Designing a nanobody against translation initiation factor IF-1

How does a binder grip a surface where greasy side chains lie among acidic and polar ones? This site on translation initiation factor IF-1 offers leucines, an isoleucine and a proline alongside aspartates, an asparagine and a histidine. A binder has to cover the nonpolar groups while leaving the polar ones access to water or to hydrogen-bonding partners.

The target sequence is: MPKDDSIEVEGTVMEPLPNAMFRVVLDNGHKVLAHISGKMRMHFIRILPGDKVKVELSPYDLTRGRITYRAK

The starting nanobody, a single antibody domain of 113 residues, is: EVQLVESGGGVVQPGGSLRLSCVASRINYRLLMVAWYRQTPGNQRDWLATIAITGQAAYADSVKGRFTVSRDNAKNTVYLQMNSLRPEDTALYYCRDLKYNYWGQGTLVTVSS

Predicted starting complex, target first:
């Protein structure tokens, strides 16, 4: 049930932050703090400023998200 | 096919206020996370505010302190209260459902003496 409420929004990575977090500006306009998904971490995906990403949001929290995909 | 429907636009004098409403075209489509935008001719849409299902909101710096986004979940309706309106707020205002990127057709706000 909670997974069905998740919202995917595209964004652009602005900067890395401590503890494998990233500041991302979403295409809807607001900024969030996002971590990479465990799957991406297991595949050693590196995230750099300027990268286009998909961010999974909960409709209950505007401030945090999970990066699930990096576009080239 | 869900469309969003904005309403509440109109003509107002500088310093005035308007409240916009946003609903879904289907009664059983629950709005989760909704954003407001505005657009002037020849320009891209500018993000104004986003509201989570809990009522938590984020705002663009250009409207902070003048605009307030809110929601009534029992009515499945999102509002944008616009205060201290200025001529530069004249635009077509849109709401957007972030779950599936449904948009409305917009409601026109004109701020003019």
């Amino acid at each position: 049930m909670p997974k069905d409420d998740s919202i995917e929004v595209e964004g652009t990575v602005m900067e890395p932050l401590p503890n494998a977090m990233f500041r991302v500006v979403l295409d809807n306009g607001h900024k969030v703090l996002a971590h990479i998904s465990g799957k991406m971490r297991m595949h050693f995906i590196r995230i750099l400023p300027g990268d286009k990403v998909k961010v999974e949001l909960s409709p209950y929290d505007l401030t945090r998200g999970r990066i699930t995909y990096r576009a080239k | 096919e869900v469309q969003l429907v904005e309403s509440g636009g109109g003509v107002v004098q500088p310093g005035g206020s308007l409240r916009l409403s946003c609903v879904a075209s289907r009664i059983n489509y629950r709005l989760l996370m909704v954003a407001w935008y505005r657009q002037t001719p020849g320009n891209q849409r500018d993000w104004l505010a986003t509201i989570a299902i809990t009522g938590q909101a984020a705002y663009a710096d250009s409207v902070k302190g003048r605009f307030t986004v809110s929601r009534d979940n029992a009515k499945n309706t999102v509002y944008l209260q616009m205060n201290s309106l200025r001529p530069e707020d004249t635009a077509l205002y849109y709401c957007r459902d972030l779950k599936y990127n449904y948009w409305g057709q917009g409601t026109l706000v004109t701020v003019s003496s």

Residues are numbered sequentially along each chain, with no antibody numbering scheme. All structures and outcomes here are a structural model's predictions, plausible but unverified by experiment. Each candidate changes only the binder and is compared with the parent sequence, the best design so far.

What happens with valine in place of Leu32, a CDR1 residue that rests against the target's Asp5?

Result: Predicted affinity decreases sharply, and no reliable binding mode emerges. Valine is one carbon shorter and branches closer to the backbone, so it may fit less well among these particular neighbors. The starting design remains the parent sequence.

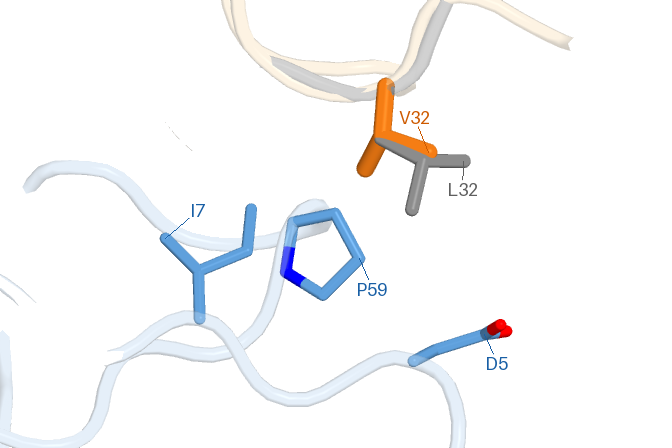
Valine in place of Leu32, laid onto the parent's pose near the target's Asp5, Ile7 and Pro59, with the old side chain gray, the new one orange and target residues blue. These views use one predicted model apiece and draw its polar contacts as dashes; a bond that most other predictions lack is treated as absent in the text.

What about proline in place of Arg30, a CDR1 residue with no consistent target contact?

Result: Predicted affinity is essentially unchanged. Proline makes no lasting contact either, which probably explains why losing a charge and stiffening the backbone matter so little here. The parent keeps its arginine.

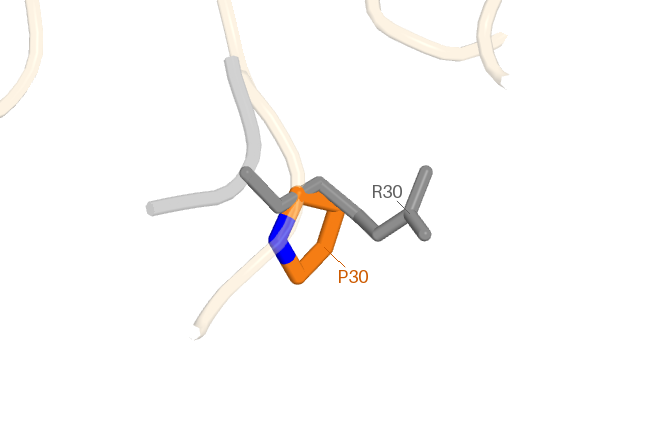
Proline in place of Arg30, with no target residue near enough to draw.

Suppose we put isoleucine in place of Leu32 and, in CDR2, asparagine in place of Thr50 and glycine in place of Ala52. The old residues touch the target's Asp5, His30 and Leu62, respectively. What follows?

Result: There is a large decrease in predicted affinity, with no dependable pose. Three packing surfaces are reshaped at once, so no single change can be blamed.

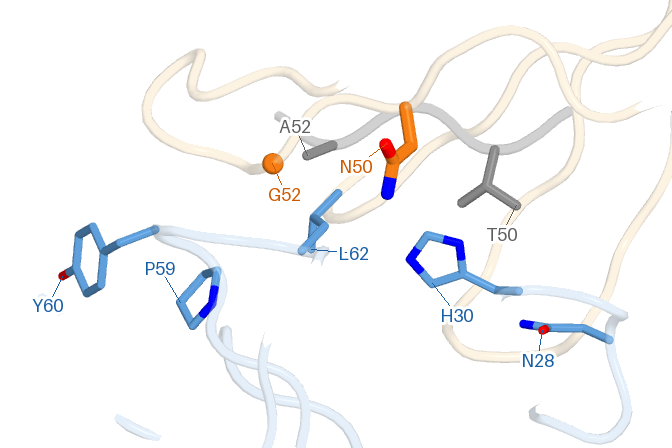
Asparagine in place of Thr50 and glycine in place of Ala52, near the target's His30, Pro59 and Leu62.

The binder's Met33, in CDR1, lies on a nonpolar patch formed by the target's Ile7, Leu57, Pro59 and Leu62. How does phenylalanine in place of Met33 fare?

Result: Predicted affinity decreases greatly, and the complex is left uncertain. An aromatic ring suits such a patch chemically, but it is more rigid than methionine and may not be accommodated with the rest of this parent unchanged.

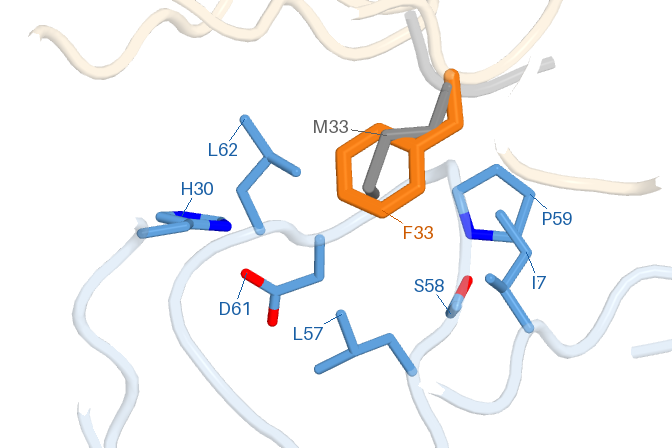
Phenylalanine in place of Met33, among the target's Ile7, Leu57, Pro59 and Leu62.

What if CDR1 takes threonine in place of Asn28, serine in place of Leu32 and isoleucine in place of Met33? The binder's Asn28 has no regular contact, while the other two meet the target's Asp5 and nonpolar patch.

Result: A steep decrease in predicted affinity follows, without a convincing pose. Shorter side chains at 32 and 33 may weaken the packing, though their effects cannot be separated.

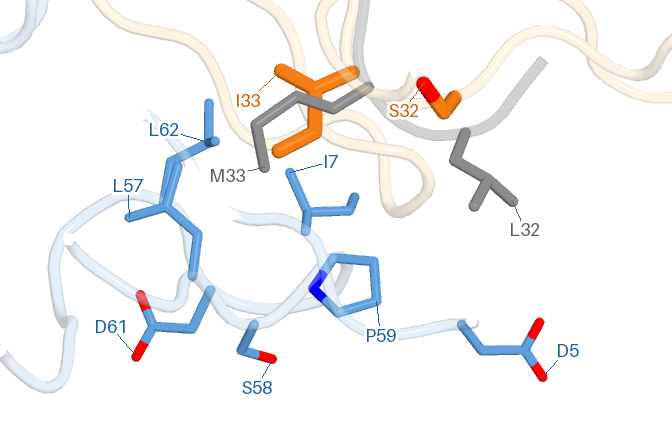
Serine in place of Leu32 and isoleucine in place of Met33, near the target's Asp5, Ile7 and Leu62.

The binder's Ile53 shares a backbone hydrogen bond with the target's Pro59 and touches Tyr60, as does its CDR2 neighbor Thr54. In CDR3, Lys99 lies against the target's Ile7 and hydrogen-bonds to the backbone of Asp4 and Ser6. What comes of tyrosine in place of Ile53, methionine in place of Thr54 and tyrosine in place of Lys99?

Result: Predicted affinity decreases markedly, and no trustworthy arrangement appears. Added bulk or the loss of lysine's amino group could be responsible.

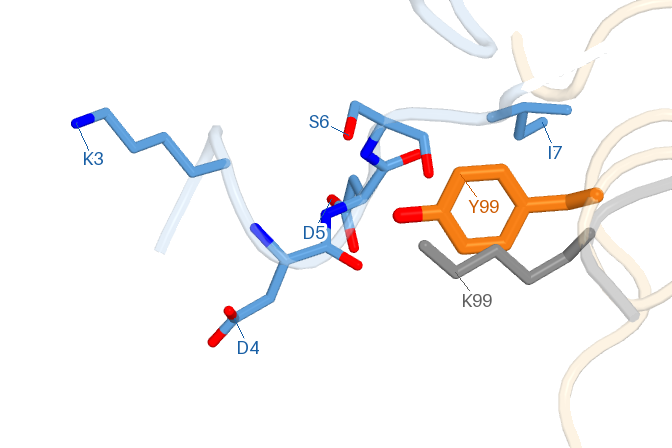
Tyrosine in place of Lys99, laid onto the parent's pose beside the target's Asp4, Ser6 and Ile7.

The binder's Ala58, in CDR2, only grazes the target's His30 and Leu62. What does leucine in place of Ala58 do?

Result: Predicted affinity decreases, and the pose becomes uncertain. Leucine has more reach, but the way this parent sits may leave it too little room.

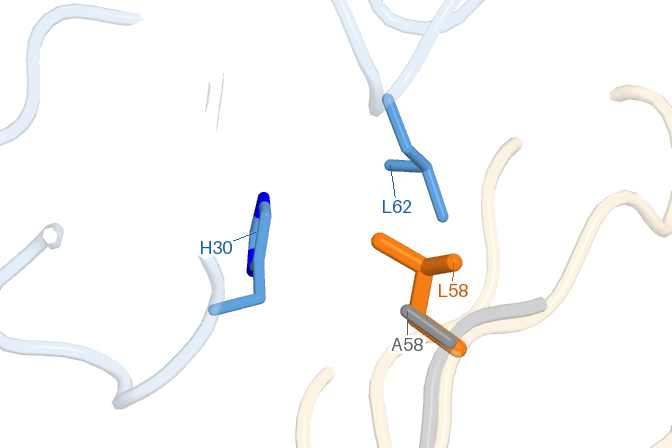
Leucine in place of Ala58, beside the target's His30 and Leu62.

Now consider phenylalanine in place of Ile53, leucine in place of Ala58 and serine in place of Lys99. The old residues meet the target at Pro59 and Tyr60, lightly at His30 and Leu62, and around Asp4 to Ile7. How does this candidate compare?

Result: The decrease in predicted affinity is large, with no settled complex. Serine probably cannot reach lysine's partners, but either CDR2 change may contribute.

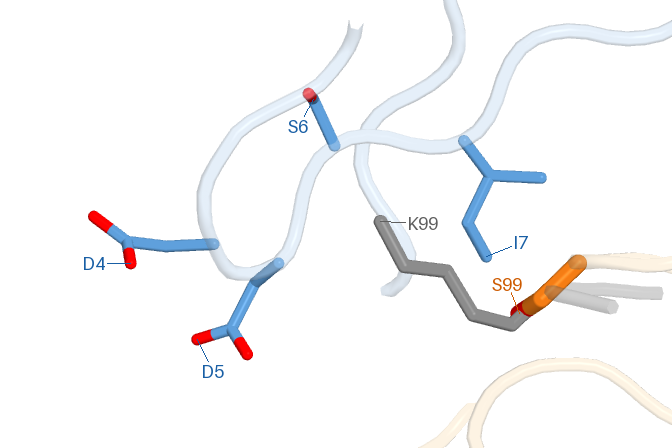
Serine in place of Lys99, near the target's Asp4, Ser6 and Ile7.

The binder's Gln56, in CDR2, touches the target's Leu62 and hydrogen-bonds to its backbone. Met33 and, faintly, Ala58 touch that leucine too. What of isoleucine in place of Met33, isoleucine in place of Gln56 and threonine in place of Ala58?

Result: Predicted affinity decreases substantially, and the binder finds no clear placement. All three new side chains branch near the backbone, which may hinder packing, and isoleucine lacks glutamine's hydrogen-bonding amide.

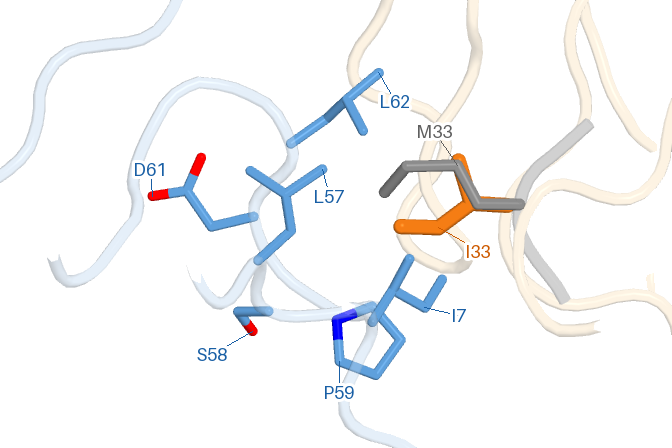
Isoleucine in place of Met33, near the target's Ile7, Leu57, Pro59 and Leu62.

Met33 covers the nonpolar patch, Ile53 meets the target's Pro59 and Tyr60, and Leu98, in CDR3, rests on the target's Asn28. What happens with aspartate in place of Met33, tyrosine in place of Ile53 and threonine in place of Leu98?

Result: Predicted affinity decreases heavily, leaving no credible pose. Burying a charge against nonpolar residues is usually costly, making aspartate a suspect, though it is not tested alone.

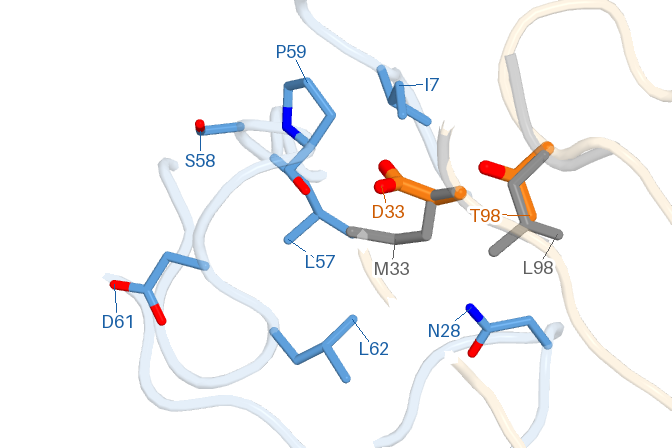
Aspartate in place of Met33 and threonine in place of Leu98, laid onto the parent's pose near the target's Ile7, Asn28 and Leu62.

What about combining valine in place of Leu32, phenylalanine in place of Met33 and leucine in place of Ala58? The old residues touch the target's Asp5, its nonpolar patch and, just slightly, His30 and Leu62.

Result: Predicted affinity increases greatly, and this candidate becomes the parent sequence. Val32 still meets the target's Asp5, Phe33 covers the whole patch plus Ser58, and Leu58 packs against His30 and Leu62. Elsewhere, the binder's Arg30 gains a salt bridge to Asp5, Thr50 a hydrogen bond to His30, and Ala52 a contact with Pro59, while Ile53 lets go of Pro59 and Tyr60.

Each of these changes is unfavorable alone, so their effects depend on one another. A likely explanation is that together they let the binder settle slightly differently, with room for both larger side chains.

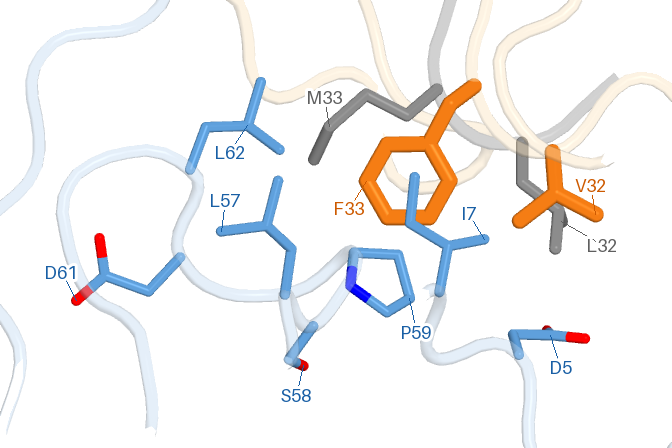
Valine in place of Leu32 and phenylalanine in place of Met33, near the target's Asp5, Ile7, Pro59 and Leu62.

In this parent, Phe33 covers the patch, Thr54 touches the target's Pro59 and Tyr60 and hydrogen-bonds to the proline's backbone, and Lys99 rests on Ile7. What follows from tyrosine in place of Phe33, serine in place of Thr54 and arginine in place of Lys99?

Result: Conservative as the changes look, predicted affinity decreases sharply and the pose is no longer reliable. Tyrosine's hydroxyl may suit the nonpolar patch poorly, but the other changes remain possible causes.

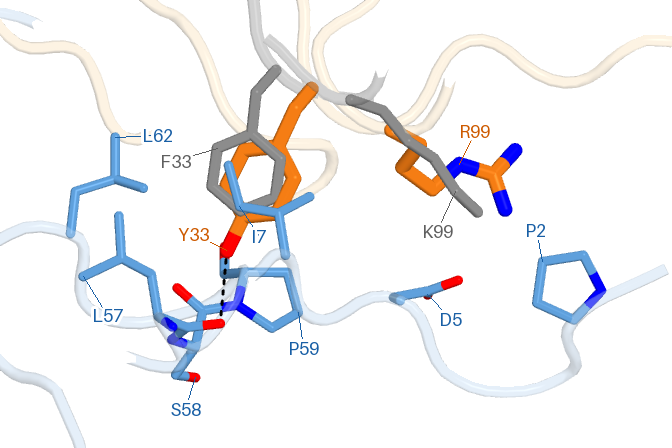
Tyrosine in place of Phe33 and arginine in place of Lys99, near the target's Asp5, Ile7 and Leu62.

Val32 touches the target's Asp5, Phe33 spans the patch, and Gln56 touches Asp61 and hydrogen-bonds to the backbone of Asp61 and Leu62. What if we try lysine in place of Val32, methionine in place of Phe33 and histidine in place of Gln56?

Result: Predicted affinity decreases by a wide margin. Lys32 forms a salt bridge with the target's Asp4, and His56 touches Tyr60, Asp61 and Leu62, keeping the bond to the leucine's backbone. However, Met33 reaches only Ile7 and Leu62, and the binder's Arg30 loses its salt bridge. The new charge pair apparently cannot offset these losses.

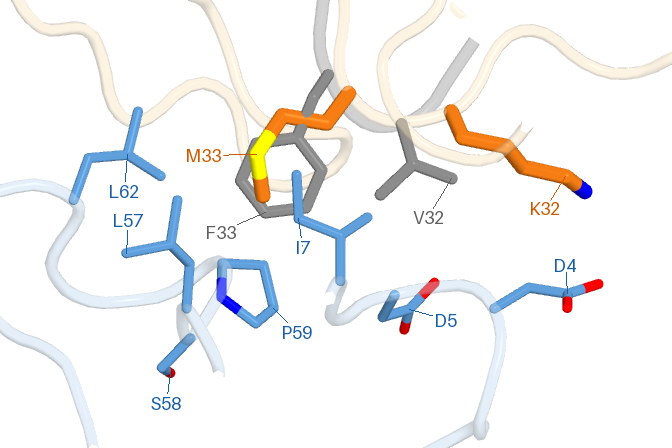
Lysine in place of Val32 and methionine in place of Phe33, near the target's Asp4, Asp5, Ile7 and Leu62.

The binder's Ala57, in CDR2, just brushes the target's Leu62. What is the effect of threonine in place of Ala57?

Result: Predicted affinity increases, and the change is carried into the parent sequence. Threonine touches Leu62 just as lightly, so the contacts do not explain the gain.

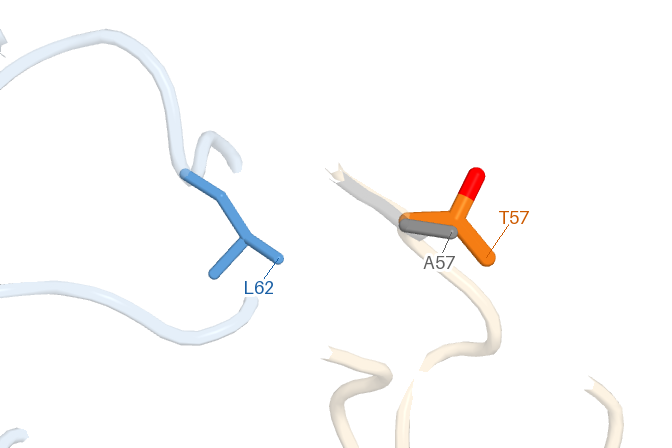
Threonine in place of Ala57, near the target's Leu62.

The binder's Leu58 lies against the target's His30 and Leu62. How does phenylalanine in place of Leu58 fare?

Result: A large decrease in predicted affinity comes with the loss of a dependable pose. The ring may be too bulky or rigid for the space leucine occupies.

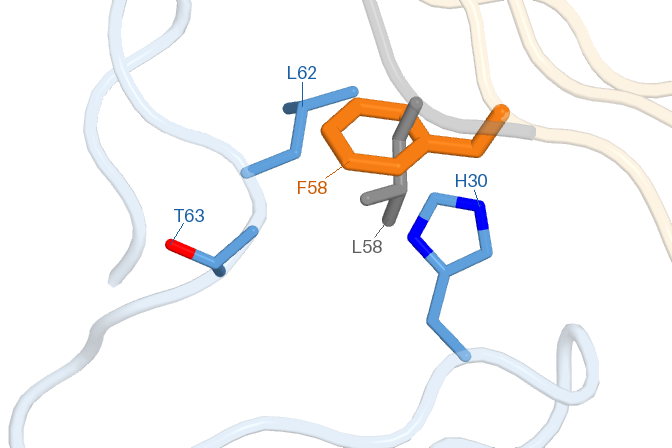
Phenylalanine in place of Leu58, near the target's His30, Leu62 and Thr63.

Phe33 touches the target's Ile7, Leu57, Ser58, Pro59 and Leu62. What does methionine in place of Phe33 do by itself?

Result: Predicted affinity decreases steeply, with no clear binding mode. Methionine is preferred in the starting design, but alongside Val32 and Leu58 the fit seems to need the broader ring.

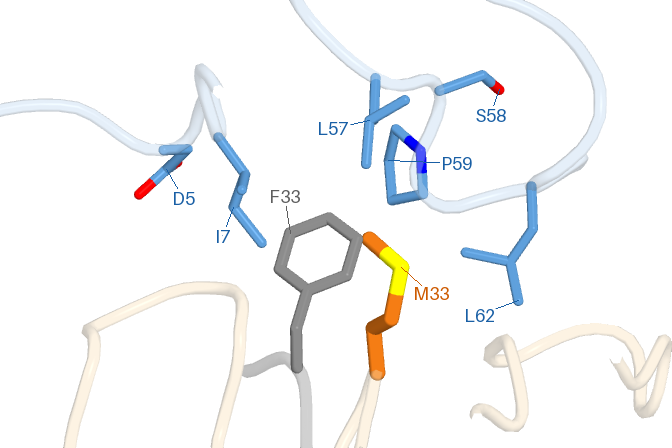
Methionine in place of Phe33, among the target's Ile7, Leu57, Pro59 and Leu62.

Lys99 rests against the target's Ile7. What about glutamine in place of Lys99?

Result: Predicted affinity decreases greatly, and the pose is uncertain. One packing contact hardly explains so much. Lysine's slender chain and its positive charge near the target's Asp4 and Asp5 may both matter.

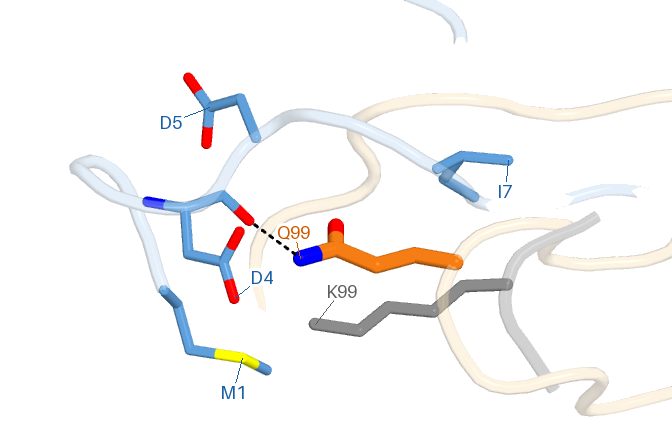
Glutamine in place of Lys99, near the target's Asp4, Asp5 and Ile7.

Thr50 hydrogen-bonds to the target's His30 and packs against it and Leu62, Thr57 grazes Leu62, and Leu98 touches Ile7 and Asn28. What happens with valine in place of Thr50, aspartate in place of Thr57 and glycine in place of Leu98?

Result: Predicted affinity decreases strongly, and the binder shifts. Val50 keeps only the target's Leu62, Asp57 still grazes it, and Gly98 merely skims Asp5, Ser6 and Ile7. New contacts form elsewhere, but the binder's Arg30 and Val32 both lose Asp5. Removing threonine's hydroxyl and leucine's side chain probably loosens the fit, though neither is isolated.

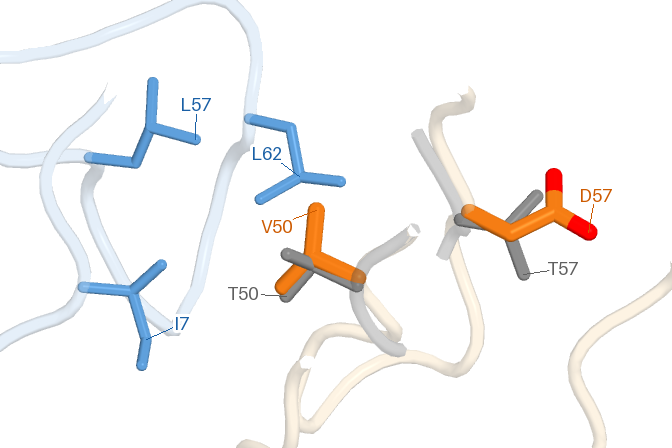
Valine in place of Thr50 and aspartate in place of Thr57, with the parent laid onto the new pose near the target's Ile7, Leu57 and Leu62.

The best design overall carries Val32, Phe33, Thr57 and Leu58. Its modelled interface is confident, and its predicted affinity is far above that of the start.

Its sequence is: EVQLVESGGGVVQPGGSLRLSCVASRINYRLVFVAWYRQTPGNQRDWLATIAITGQTLYADSVKGRFTVSRDNAKNTVYLQMNSLRPEDTALYYCRDLKYNYWGQGTLVTVSS

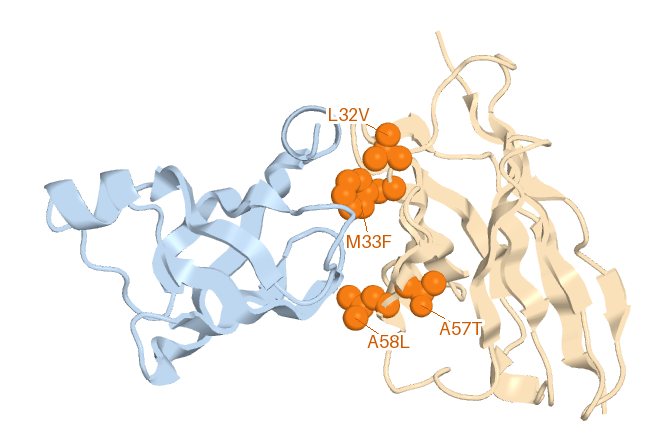
The whole final complex, with the target pale blue, the binder pale orange and side chains that differ from the start as orange spheres.

So what does this target want from a binder? The predictions favor phenylalanine at binder position 33, over the target's Ile7, Leu57, Pro59 and Leu62, in company with a compact valine at 32 and a leucine at 58 against His30 and Leu62. They also favor threonine at 57 and lysine at 99, for less evident reasons.

Polar contacts surround this core in the model. The binder's Arg30 pairs with the target's Asp5, Thr50 hydrogen-bonds to His30, and Thr54 and the framework's Tyr37 bond to the backbone of Pro59 and Asn28, respectively. Further packing comes from the binder's Trp47 on Gly29 and His30, Gln56 on Tyr60 and Leu62, and Leu98 on Ile7 and Asn28.

The predictions argue against phenylalanine at 58, glutamine at 99 and a return to methionine at 33 once its neighbors have changed. Polar groups at 33 and small residues at 98 also look unpromising, though they appear only alongside other changes. Above all, the predictions favor choosing positions 32, 33 and 58 as a set.